# Designing a minibinder against a Ralstonia tail fiber assembly protein

Our target is a tail fiber assembly protein from Ralstonia pseudosolanacearum: MMTVEHLAYVLAQAYPTLARGRDYWVSHPVDSTTLEQIGPPWIPVWLPADPPKPTDDDIARLCSLHCEAATRHVLGTEMRAKRDALLAEADRLVLKAEDAEDPDQLTAARRYRKALRDLPQQAGFPDAVEWPAMPASLTV

Our starting binder has 74 residues: DIIEYGYAPNSPFAFIMVNDKVALTLTFDKKGNLVDIKAYDENGKELSEKEKEELIKKYKLFVKEMIKLVKKKQ

Backbone model:
């Protein structure tokens, strides 16, 4: 099922003079309990008179035209979100190593954190991400 | 009821919809902090403060999620 971020990217490519969150918004229906997406994204608000709001057929055509780029954009967003979660843990590991005054542990924790920070600069990002290994020394 | 929400990163405005009608609008400052909420009935008329508080309570989970989504794109 297409994500709202996929549709938003497609619209940004198709309408480079318009801005999401200024000229239009995208949304999708959600389950009231889980907050999971239960239907496709759509455009609830489109403020410009010109260009007019794209029709469903326009959206299908634009999504087809931008499919590969939008897919890579969404994958990159997901990889950055996963990386950010690991960075939060890596920051804790550095603080723990500093408190322990253990130079080897501190070096390992800092190296791990740096590799995570630099992850979007990998040649294979986002299609073929090489995830750094967490230092073996770590449980809370 | 069908719940939907619209947001954009770093936009000052987001909204929560119920059955394709805007029920809540959320206004954010430049740092992504929520600074105002407005509430509307099915006809687009702004609700009283008491009715707004009840609607915010009813949809508290979605309001919290919206705040996270607006900040996440920093």
């Amino acid at each position: 099922m297409m994500t709202v971020e996929h549709l938003a990217y497609v619209l940004a490519q198709a309408y480079p003079t318009l801005a999401r969150g200024r000229d239009y918004w995208v949304s999708h229906p959600v389950d009231s309990t889980t907050l999971e997406q239960i239907g496709p994204p759509w455009i609830p608000v489109w403020l410009p008179a010109d260009p007019p709001k794209p029709t469903d057929d326009d959206i299908a055509r634009l999504c087809s035209l931008h499919c590969e780029a939008a897919t890579r954009h969404v994958l990159g967003t997901e990889m950055r979100a996963k990386r950010d979660a690991l960075l939060a843990e890596a920051d804790r590991l550095v603080l723990k190593a500093e408190d322990a005054e253990d130079p080897d542990q501190l070096t390992a924790a800092r190296r791990y954190r740096k590799a995570l920070r630099d992850l979007p600069q990998q040649a294979g990002f986002p299609d073929a991400v090489e995830w750094p290994a967490m230092p073996a020394s770590l449980t809370v | 009821d069908i719940i939907e929400y619209g947001y954009a990163p770093n936009s000052p405005f987001a909204f929560i919809m119920v059955n394709d009608k805007v029920a809540l609008t959320l206004t954010f400052d430049k740092k992504g902090n929520l600074v105002d909420i407005k509430a509307y009935d099915e006809n687009g008329k702004e609700l009283s403060e008491k009715e707004k508080e009840e609607l915010i309570k009813k949809y508290k989970l979605f309001v919290k999620e919206m705040i996270k989504l607006v900040k996440k794109k920093q």

The site is made of target loops, running from Arg20 and Gly21 through Trp25, His28 and Val30 to Leu35, and taking in Trp42, Pro44 and Val45. The binder meets it with two strands, nearby loops and a helix. Its first strand forms a backbone hydrogen bond with target Val30, and its second forms one with target Trp25.

Every structure and binding effect we discuss is computed, and none is measured. We compare each variant with the template, meaning the best design so far.

## Phe13→Tyr

We begin on the binder's second strand with Phe13→Tyr, and the variant ranks lower. Phe13 rests against target Trp25 and hydrogen-bonds to it through the backbone. Tyrosine keeps the ring and adds only a hydroxyl, yet the variant has no reliable bound structure, so we cannot see why it suffers. The template stays.

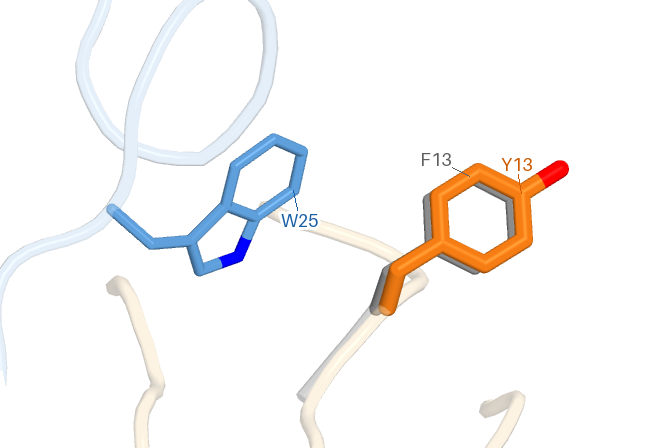
Phe13→Tyr beside target Trp25, with the old side chain in gray, the new one in orange and target residues in blue. The close-ups each come from a single predicted structure, whose polar contacts are dashed; a bond that most other predictions lack is treated as absent in the text.

## Phe15→Leu and Phe62→Tyr

With Phe15→Leu and Phe62→Tyr together, predicted affinity falls. On the second strand, Phe15 touches target Trp25, Pro44 and Val45, while Phe62, on the helix, covers target Val30, Ser32 and Leu35. One substitution shrinks a nonpolar side chain and the other adds polarity. The variant's placement is uncertain, and this pair alone cannot tell us which matters. We keep neither.

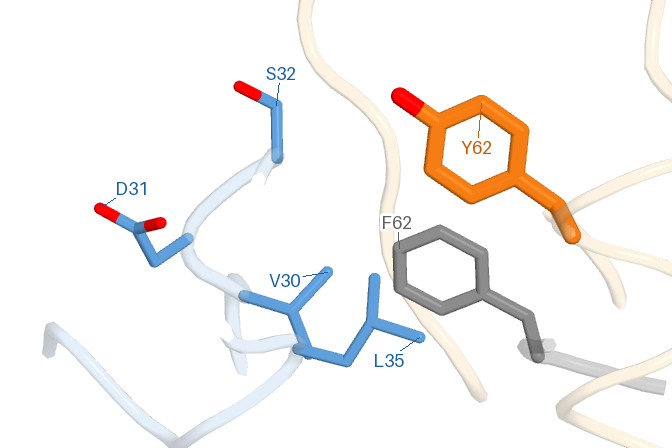
Phe62→Tyr with target Val30, Asp31, Ser32 and Leu35.

## Glu4→Pro and Tyr7→Val

Next come Glu4→Pro and Tyr7→Val, and the modelled interface deteriorates. In the first strand, Glu4 lies against target His28, Pro29 and Trp42 and hydrogen-bonds to that tryptophan. Tyr7, in the following loop, makes a backbone hydrogen bond to target Arg20. Proline lacks both a carboxylate and a backbone NH, so it may disturb the strand, but no dependable complex emerges and valine could also contribute. Both are dropped.

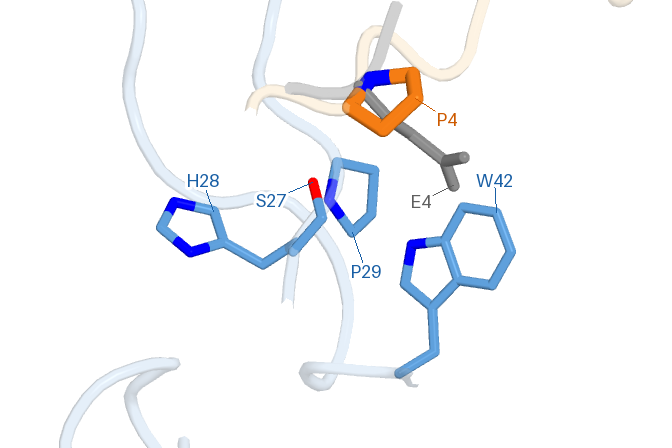
Glu4→Pro with target Ser27, His28, Pro29 and Trp42.

## Asp20→Gly

Asp20→Gly, in a binder loop, ranks lower than the template. The aspartate leans on target Trp42, and glycine has no side chain to take its place. Lost contact or a looser loop might matter in this background, though the binding geometry is too uncertain to say. The starting design remains our template.

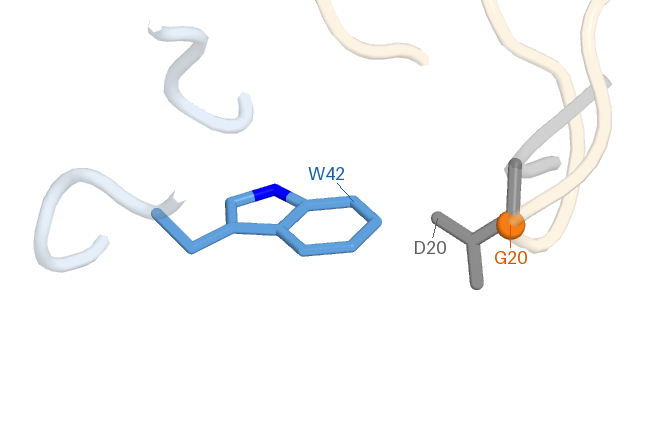
Asp20→Gly next to target Trp42.

## Glu65→Phe

On the binder's helix we try Glu65→Phe, and predicted affinity rises. Both side chains touch target Leu35, but a leucine offers nothing to a negative charge, and an aromatic ring is plausibly a better partner for its hydrocarbon surface. Elsewhere, binder Tyr5 gains a backbone hydrogen bond to target Ser27. This variant becomes the template.

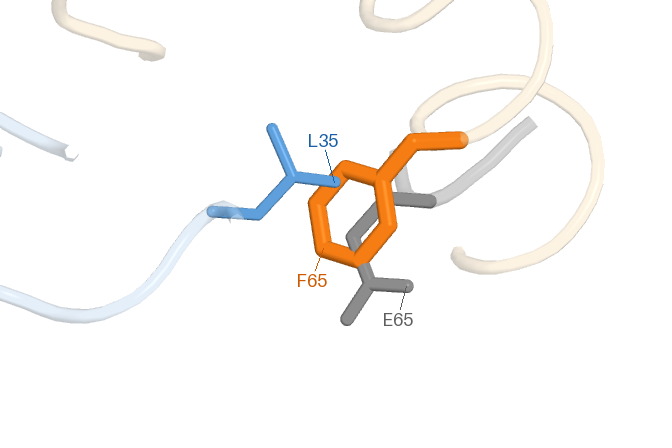
Glu65→Phe next to target Leu35.

## Ser11→Lys

With Ser11→Lys, the modelled interface deteriorates sharply. Ser11 sits in a binder loop, nestled against target Gly21 and hydrogen-bonded to its backbone. Lysine is probably too long to reproduce that close approach, and it brings positive charge near a loop that carries arginine. This is inference, since the variant cannot be placed with confidence. Serine stays.

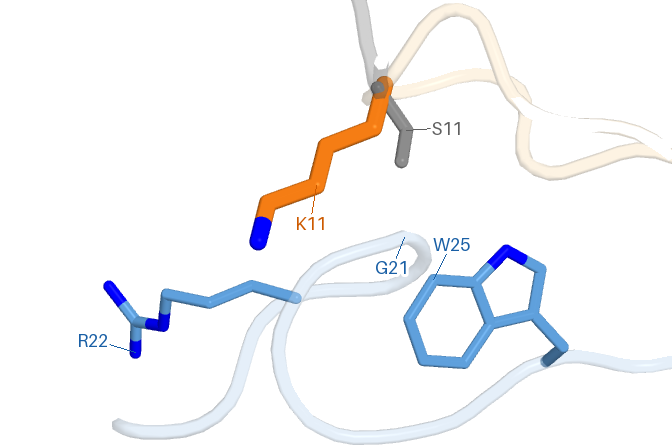
Ser11→Lys, with the variant laid onto the earlier design's pose, near target Gly21, Arg22 and Trp25.

## Phe62→Tyr

Phe62→Tyr, now on its own, ranks lower. The phenylalanine lies across target Val30, Ser32 and Leu35, a largely nonpolar patch where an added hydroxyl may lack room or a partner. We have no trustworthy structure to check that against, but the substitution is unfavorable even without a change at position 15. We leave it behind.

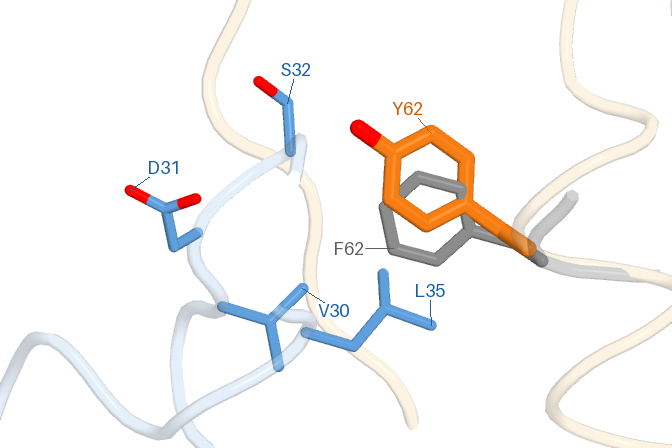
Phe62→Tyr among target Val30, Asp31, Ser32 and Leu35.

## Glu4→Asp and Tyr7→Phe

Glu4→Asp and Tyr7→Phe are both conservative substitutions, and predicted affinity falls steeply. Aspartate keeps the charge of Glu4 but may not reach target Trp42. Phenylalanine loses the hydroxyl of Tyr7, although it could in principle keep the backbone bond to target Arg20. That makes position 4 the likelier suspect, but neither change is isolated and the binding mode is unresolved. The template is unchanged.

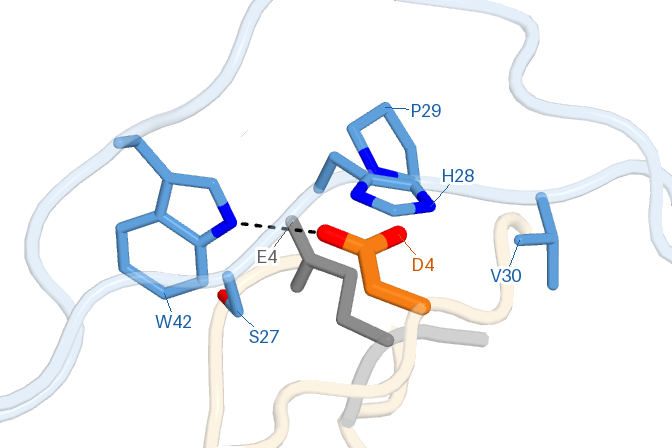
Glu4→Asp with target Ser27, His28, Pro29, Val30 and Trp42.

## Ala8→Met

Ala8→Met, in the loop between the binder's strands, ranks far lower. Alanine sets its methyl group against target Arg20, close to the backbone bond made by binder Tyr7. The variant finds no convincing position on the target, and a reasonable guess is that methionine needs more room than this spot offers. We retain alanine.

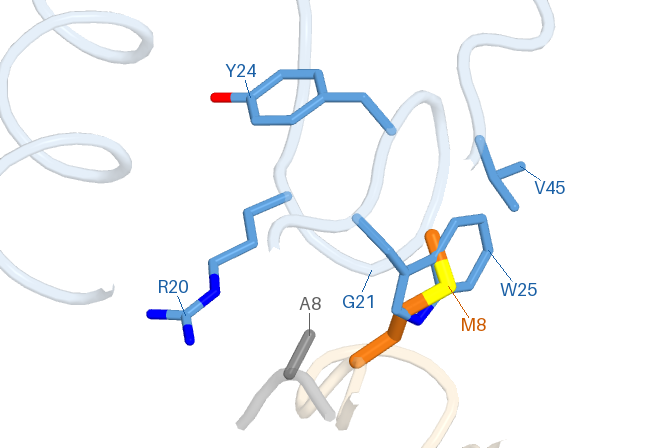
Ala8→Met, with the variant laid onto the earlier design's pose, near target Arg20, Gly21, Tyr24, Trp25 and Val45.

## Phe15→Leu

When we make Phe15→Leu alone, the modelled interface deteriorates markedly. The ring of Phe15 spans target Trp25, Pro44 and Val45. Leucine is also hydrophobic, but it is smaller and not flat, so it probably cannot fill the same space, though the new contacts are uncertain. Each half of our earlier pair with Phe62→Tyr is therefore unfavorable by itself on this template. Phe15 stays.

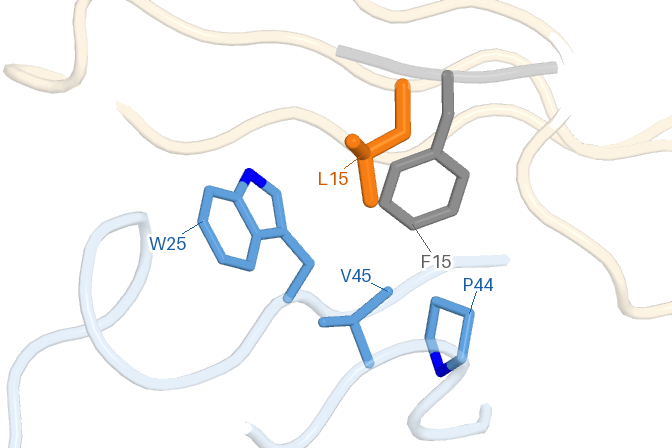
Phe15→Leu with target Trp25, Pro44 and Val45.

## Asp20→Gly and Phe62→Ile

Now we combine Asp20→Gly with Phe62→Ile, and the variant ranks higher. Binder Gly20 only grazes target Trp42. Ile62 keeps the contact with target Leu35 but gives up Val30 and Ser32, and binder Tyr5 loses its backbone bond to target Ser27.

These losses do not explain the gain. It is tempting to credit isoleucine, since Asp20→Gly alone ranks lower on the starting design, but that background lacks Phe65, and we have not seen isoleucine alone. Both substitutions enter the template.

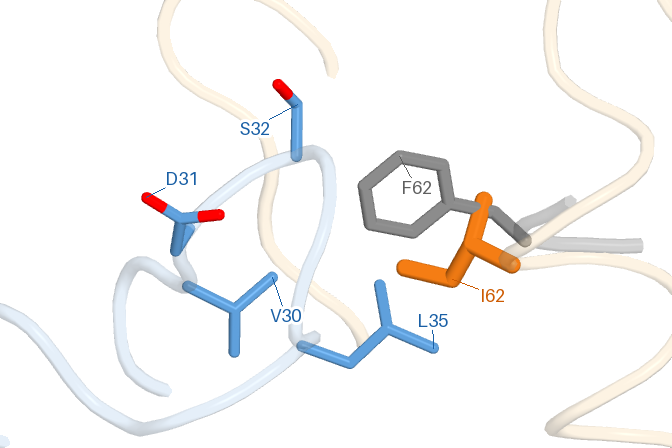
Phe62→Ile with target Val30, Asp31, Ser32 and Leu35.

## Phe65→Tyr

Phe65→Tyr leaves predicted affinity about the same. Either ring rests on target Leu35, which suggests that this helix position benefits from an aromatic surface and has room for a hydroxyl. Notice that the same exchange is unfavorable at position 62, only a turn away. We keep phenylalanine.

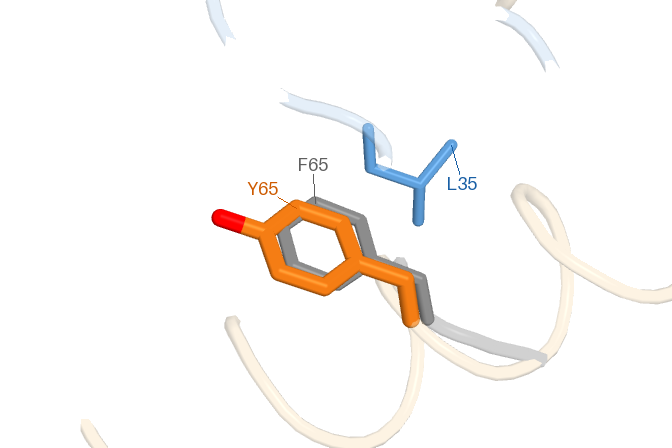
Phe65→Tyr beside target Leu35.

## Tyr5→Glu

For Tyr5→Glu, on the binder's first strand, predicted affinity falls a long way. In the current template the tyrosine lies against target His28 and Val30. Glutamate removes that broad ring and would bring a charge near the valine, which may be why no well-defined complex results. Tyrosine remains.

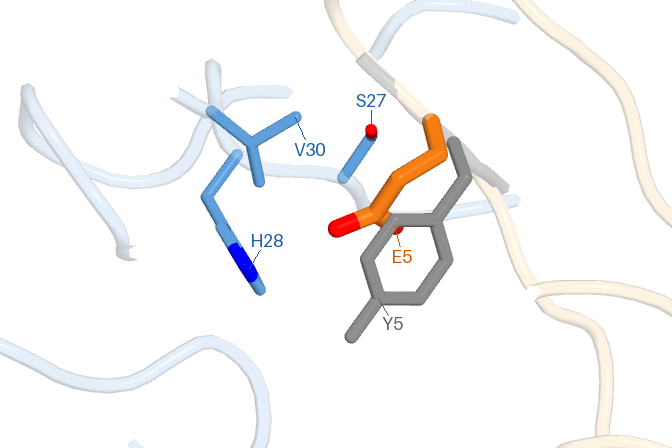
Tyr5→Glu with target Ser27, His28 and Val30.

## Phe13→Tyr on the current template

We return to Phe13→Tyr, and this time the ranking is essentially unchanged. Tyrosine preserves both the backbone hydrogen bond and the packing with target Trp25. So the earlier decline cannot mean that a hydroxyl never fits here, and the effect seems to depend on the rest of the binder. The template keeps Phe13.

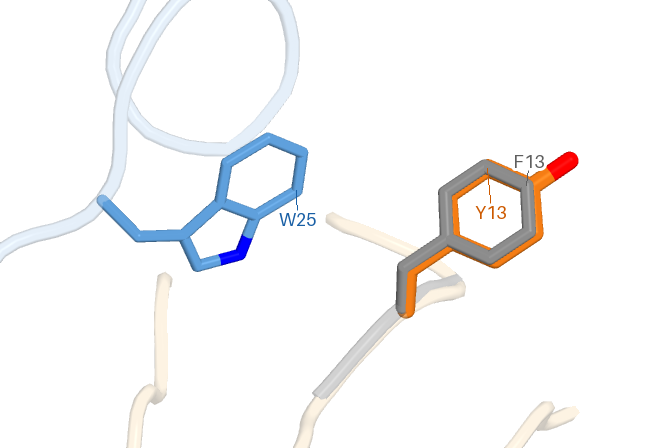
Phe13→Tyr against target Trp25.

## Gly6→Ala

With Gly6→Ala, in the binder's first strand, the modelled interface improves. Glycine merely brushes target Trp25, Val26 and Ser27, whereas alanine's methyl group settles against Trp25. It likely fills a small gap, and may also steady the strand. The gain comes even though binder Phe15 loses contact with target Pro44, and binder Met17 with target Trp42. We carry Ala6 forward.

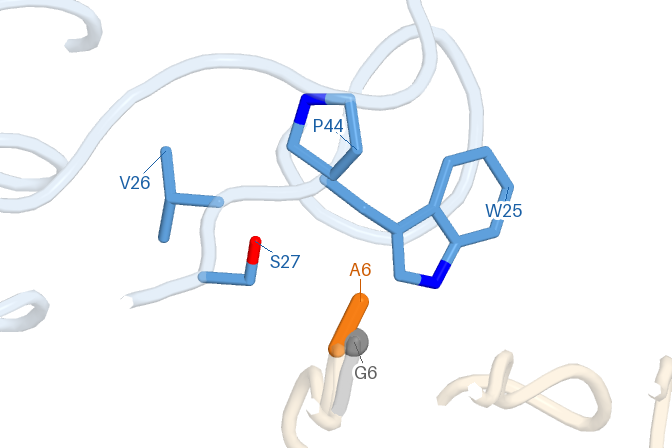
Gly6→Ala with target Trp25, Val26, Ser27 and Pro44.

## Leu61→Lys

Back on the helix, Leu61→Lys ranks about level with the template. Leucine touches target Thr33, and lysine replaces that packing with a hydrogen bond to the threonine's backbone. The two interactions appear to be of similar worth, perhaps because water competes for the new bond. Leucine stays.

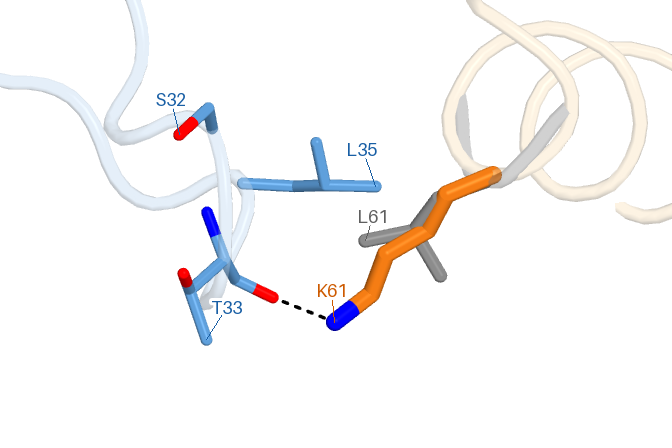
Leu61→Lys with target Ser32, Thr33 and Leu35.

## Leu61→Tyr

Leu61→Tyr makes little difference to predicted affinity. Tyrosine keeps the packing with target Thr33, hydrogen-bonds to its backbone and also reaches target Leu35. Extra contacts, then, do not guarantee a better design. Taken with lysine, this suggests a tolerant position at the rim of the interface. The template stands.

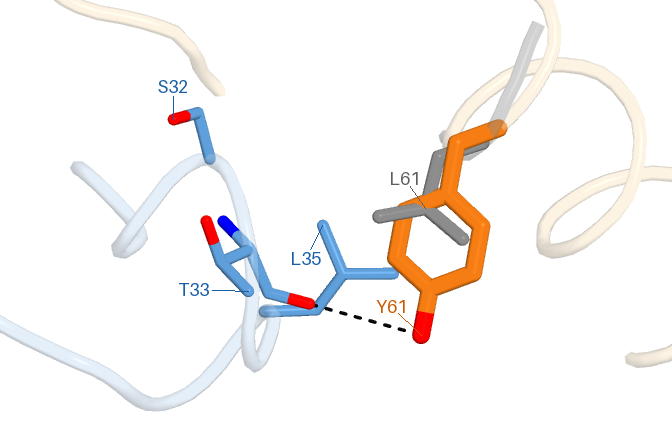
Leu61→Tyr with target Ser32, Thr33 and Leu35.

## Ile3→Lys

After Ile3→Lys, the modelled interface holds steady. Isoleucine, in the binder's first strand, touches target Val30 and Ser32, and lysine trades that packing for a hydrogen bond to Ser32. Both retain the backbone-to-backbone bond with Val30, which may matter more here than the side chain does. We stay with isoleucine.

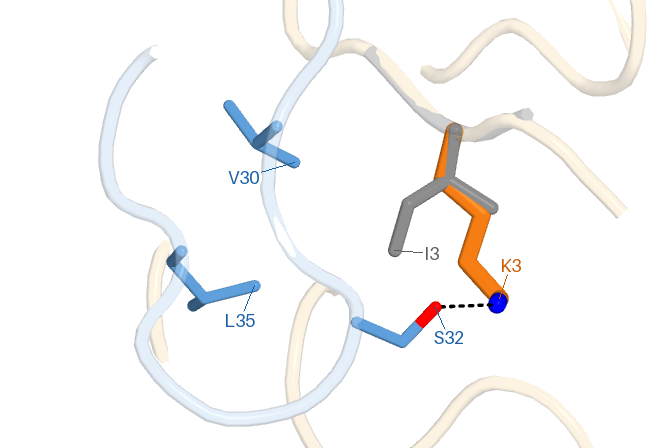
Ile3→Lys with target Val30, Ser32 and Leu35.

## Ala8→Gln and Leu61→Met

Pairing Ala8→Gln with Leu61→Met, we find that the variant ranks much lower. In the template, Ala8 touches target Arg20 and Leu61 touches target Thr33, but the variant yields no credible arrangement to compare. Position 61 tolerates lysine and tyrosine, while position 8 fares badly with methionine, so crowding by glutamine is the more plausible cause, although the pair cannot prove it. Neither is kept.

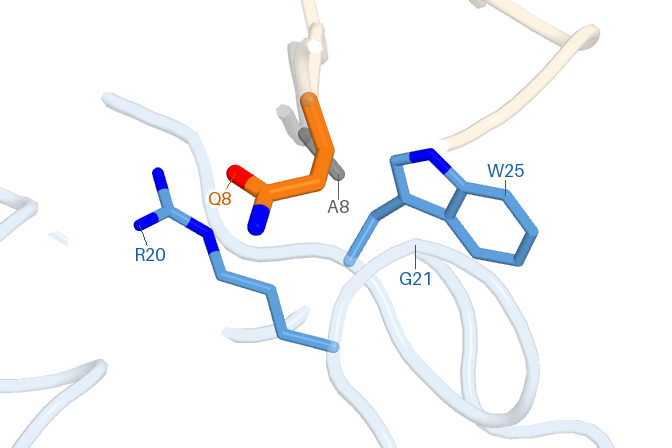
Ala8→Gln with target Arg20, Gly21 and Trp25.

## The resulting design

The best design overall carries Gly6→Ala, Asp20→Gly, Phe62→Ile and Glu65→Phe. It ranks far higher than the starting binder, and its interface is predicted with confidence.

Here is its sequence: DIIEYAYAPNSPFAFIMVNGKVALTLTFDKKGNLVDIKAYDENGKELSEKEKEELIKKYKLIVKFMIKLVKKKQ

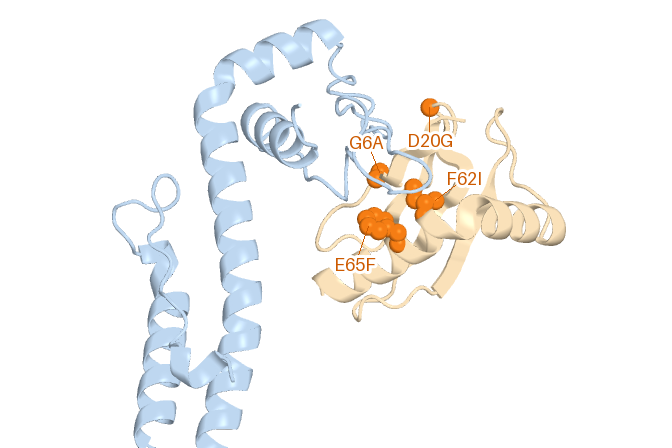
The whole final complex, with the target in pale blue, the binder in pale orange and the side chains that differ from the start as orange spheres.

## What this target wants from a binder

The predictions favor a binder that grips these loops through its backbone, with positions 3, 7 and 13 hydrogen-bonded to target Val30, Arg20 and Trp25. Around Trp25, they favor alanine at binder position 6, an aromatic ring at 13 and phenylalanine rather than leucine at 15. Binder Met17 adds contact with target Pro44.

Along the first strand, the favored residues are Tyr5, against target Val30, and Glu4, which lies on His28 and Pro29 and hydrogen-bonds to Ser27 and Trp42. The case for Glu4 is less direct, because it changes only together with Tyr7. Near target Arg20 and Gly21, the predictions favor the small binder residues Ala8 and Ser11.

On the helix, target Leu35 appears to want hydrophobic company: phenylalanine or tyrosine at 65, and a nonpolar residue at 62, where isoleucine is supported only alongside Gly20. Position 61 and the side chain at 3 allow more freedom. The computed results argue against long side chains at 8 and 11, glutamate at 5 or 65, and tyrosine at 62.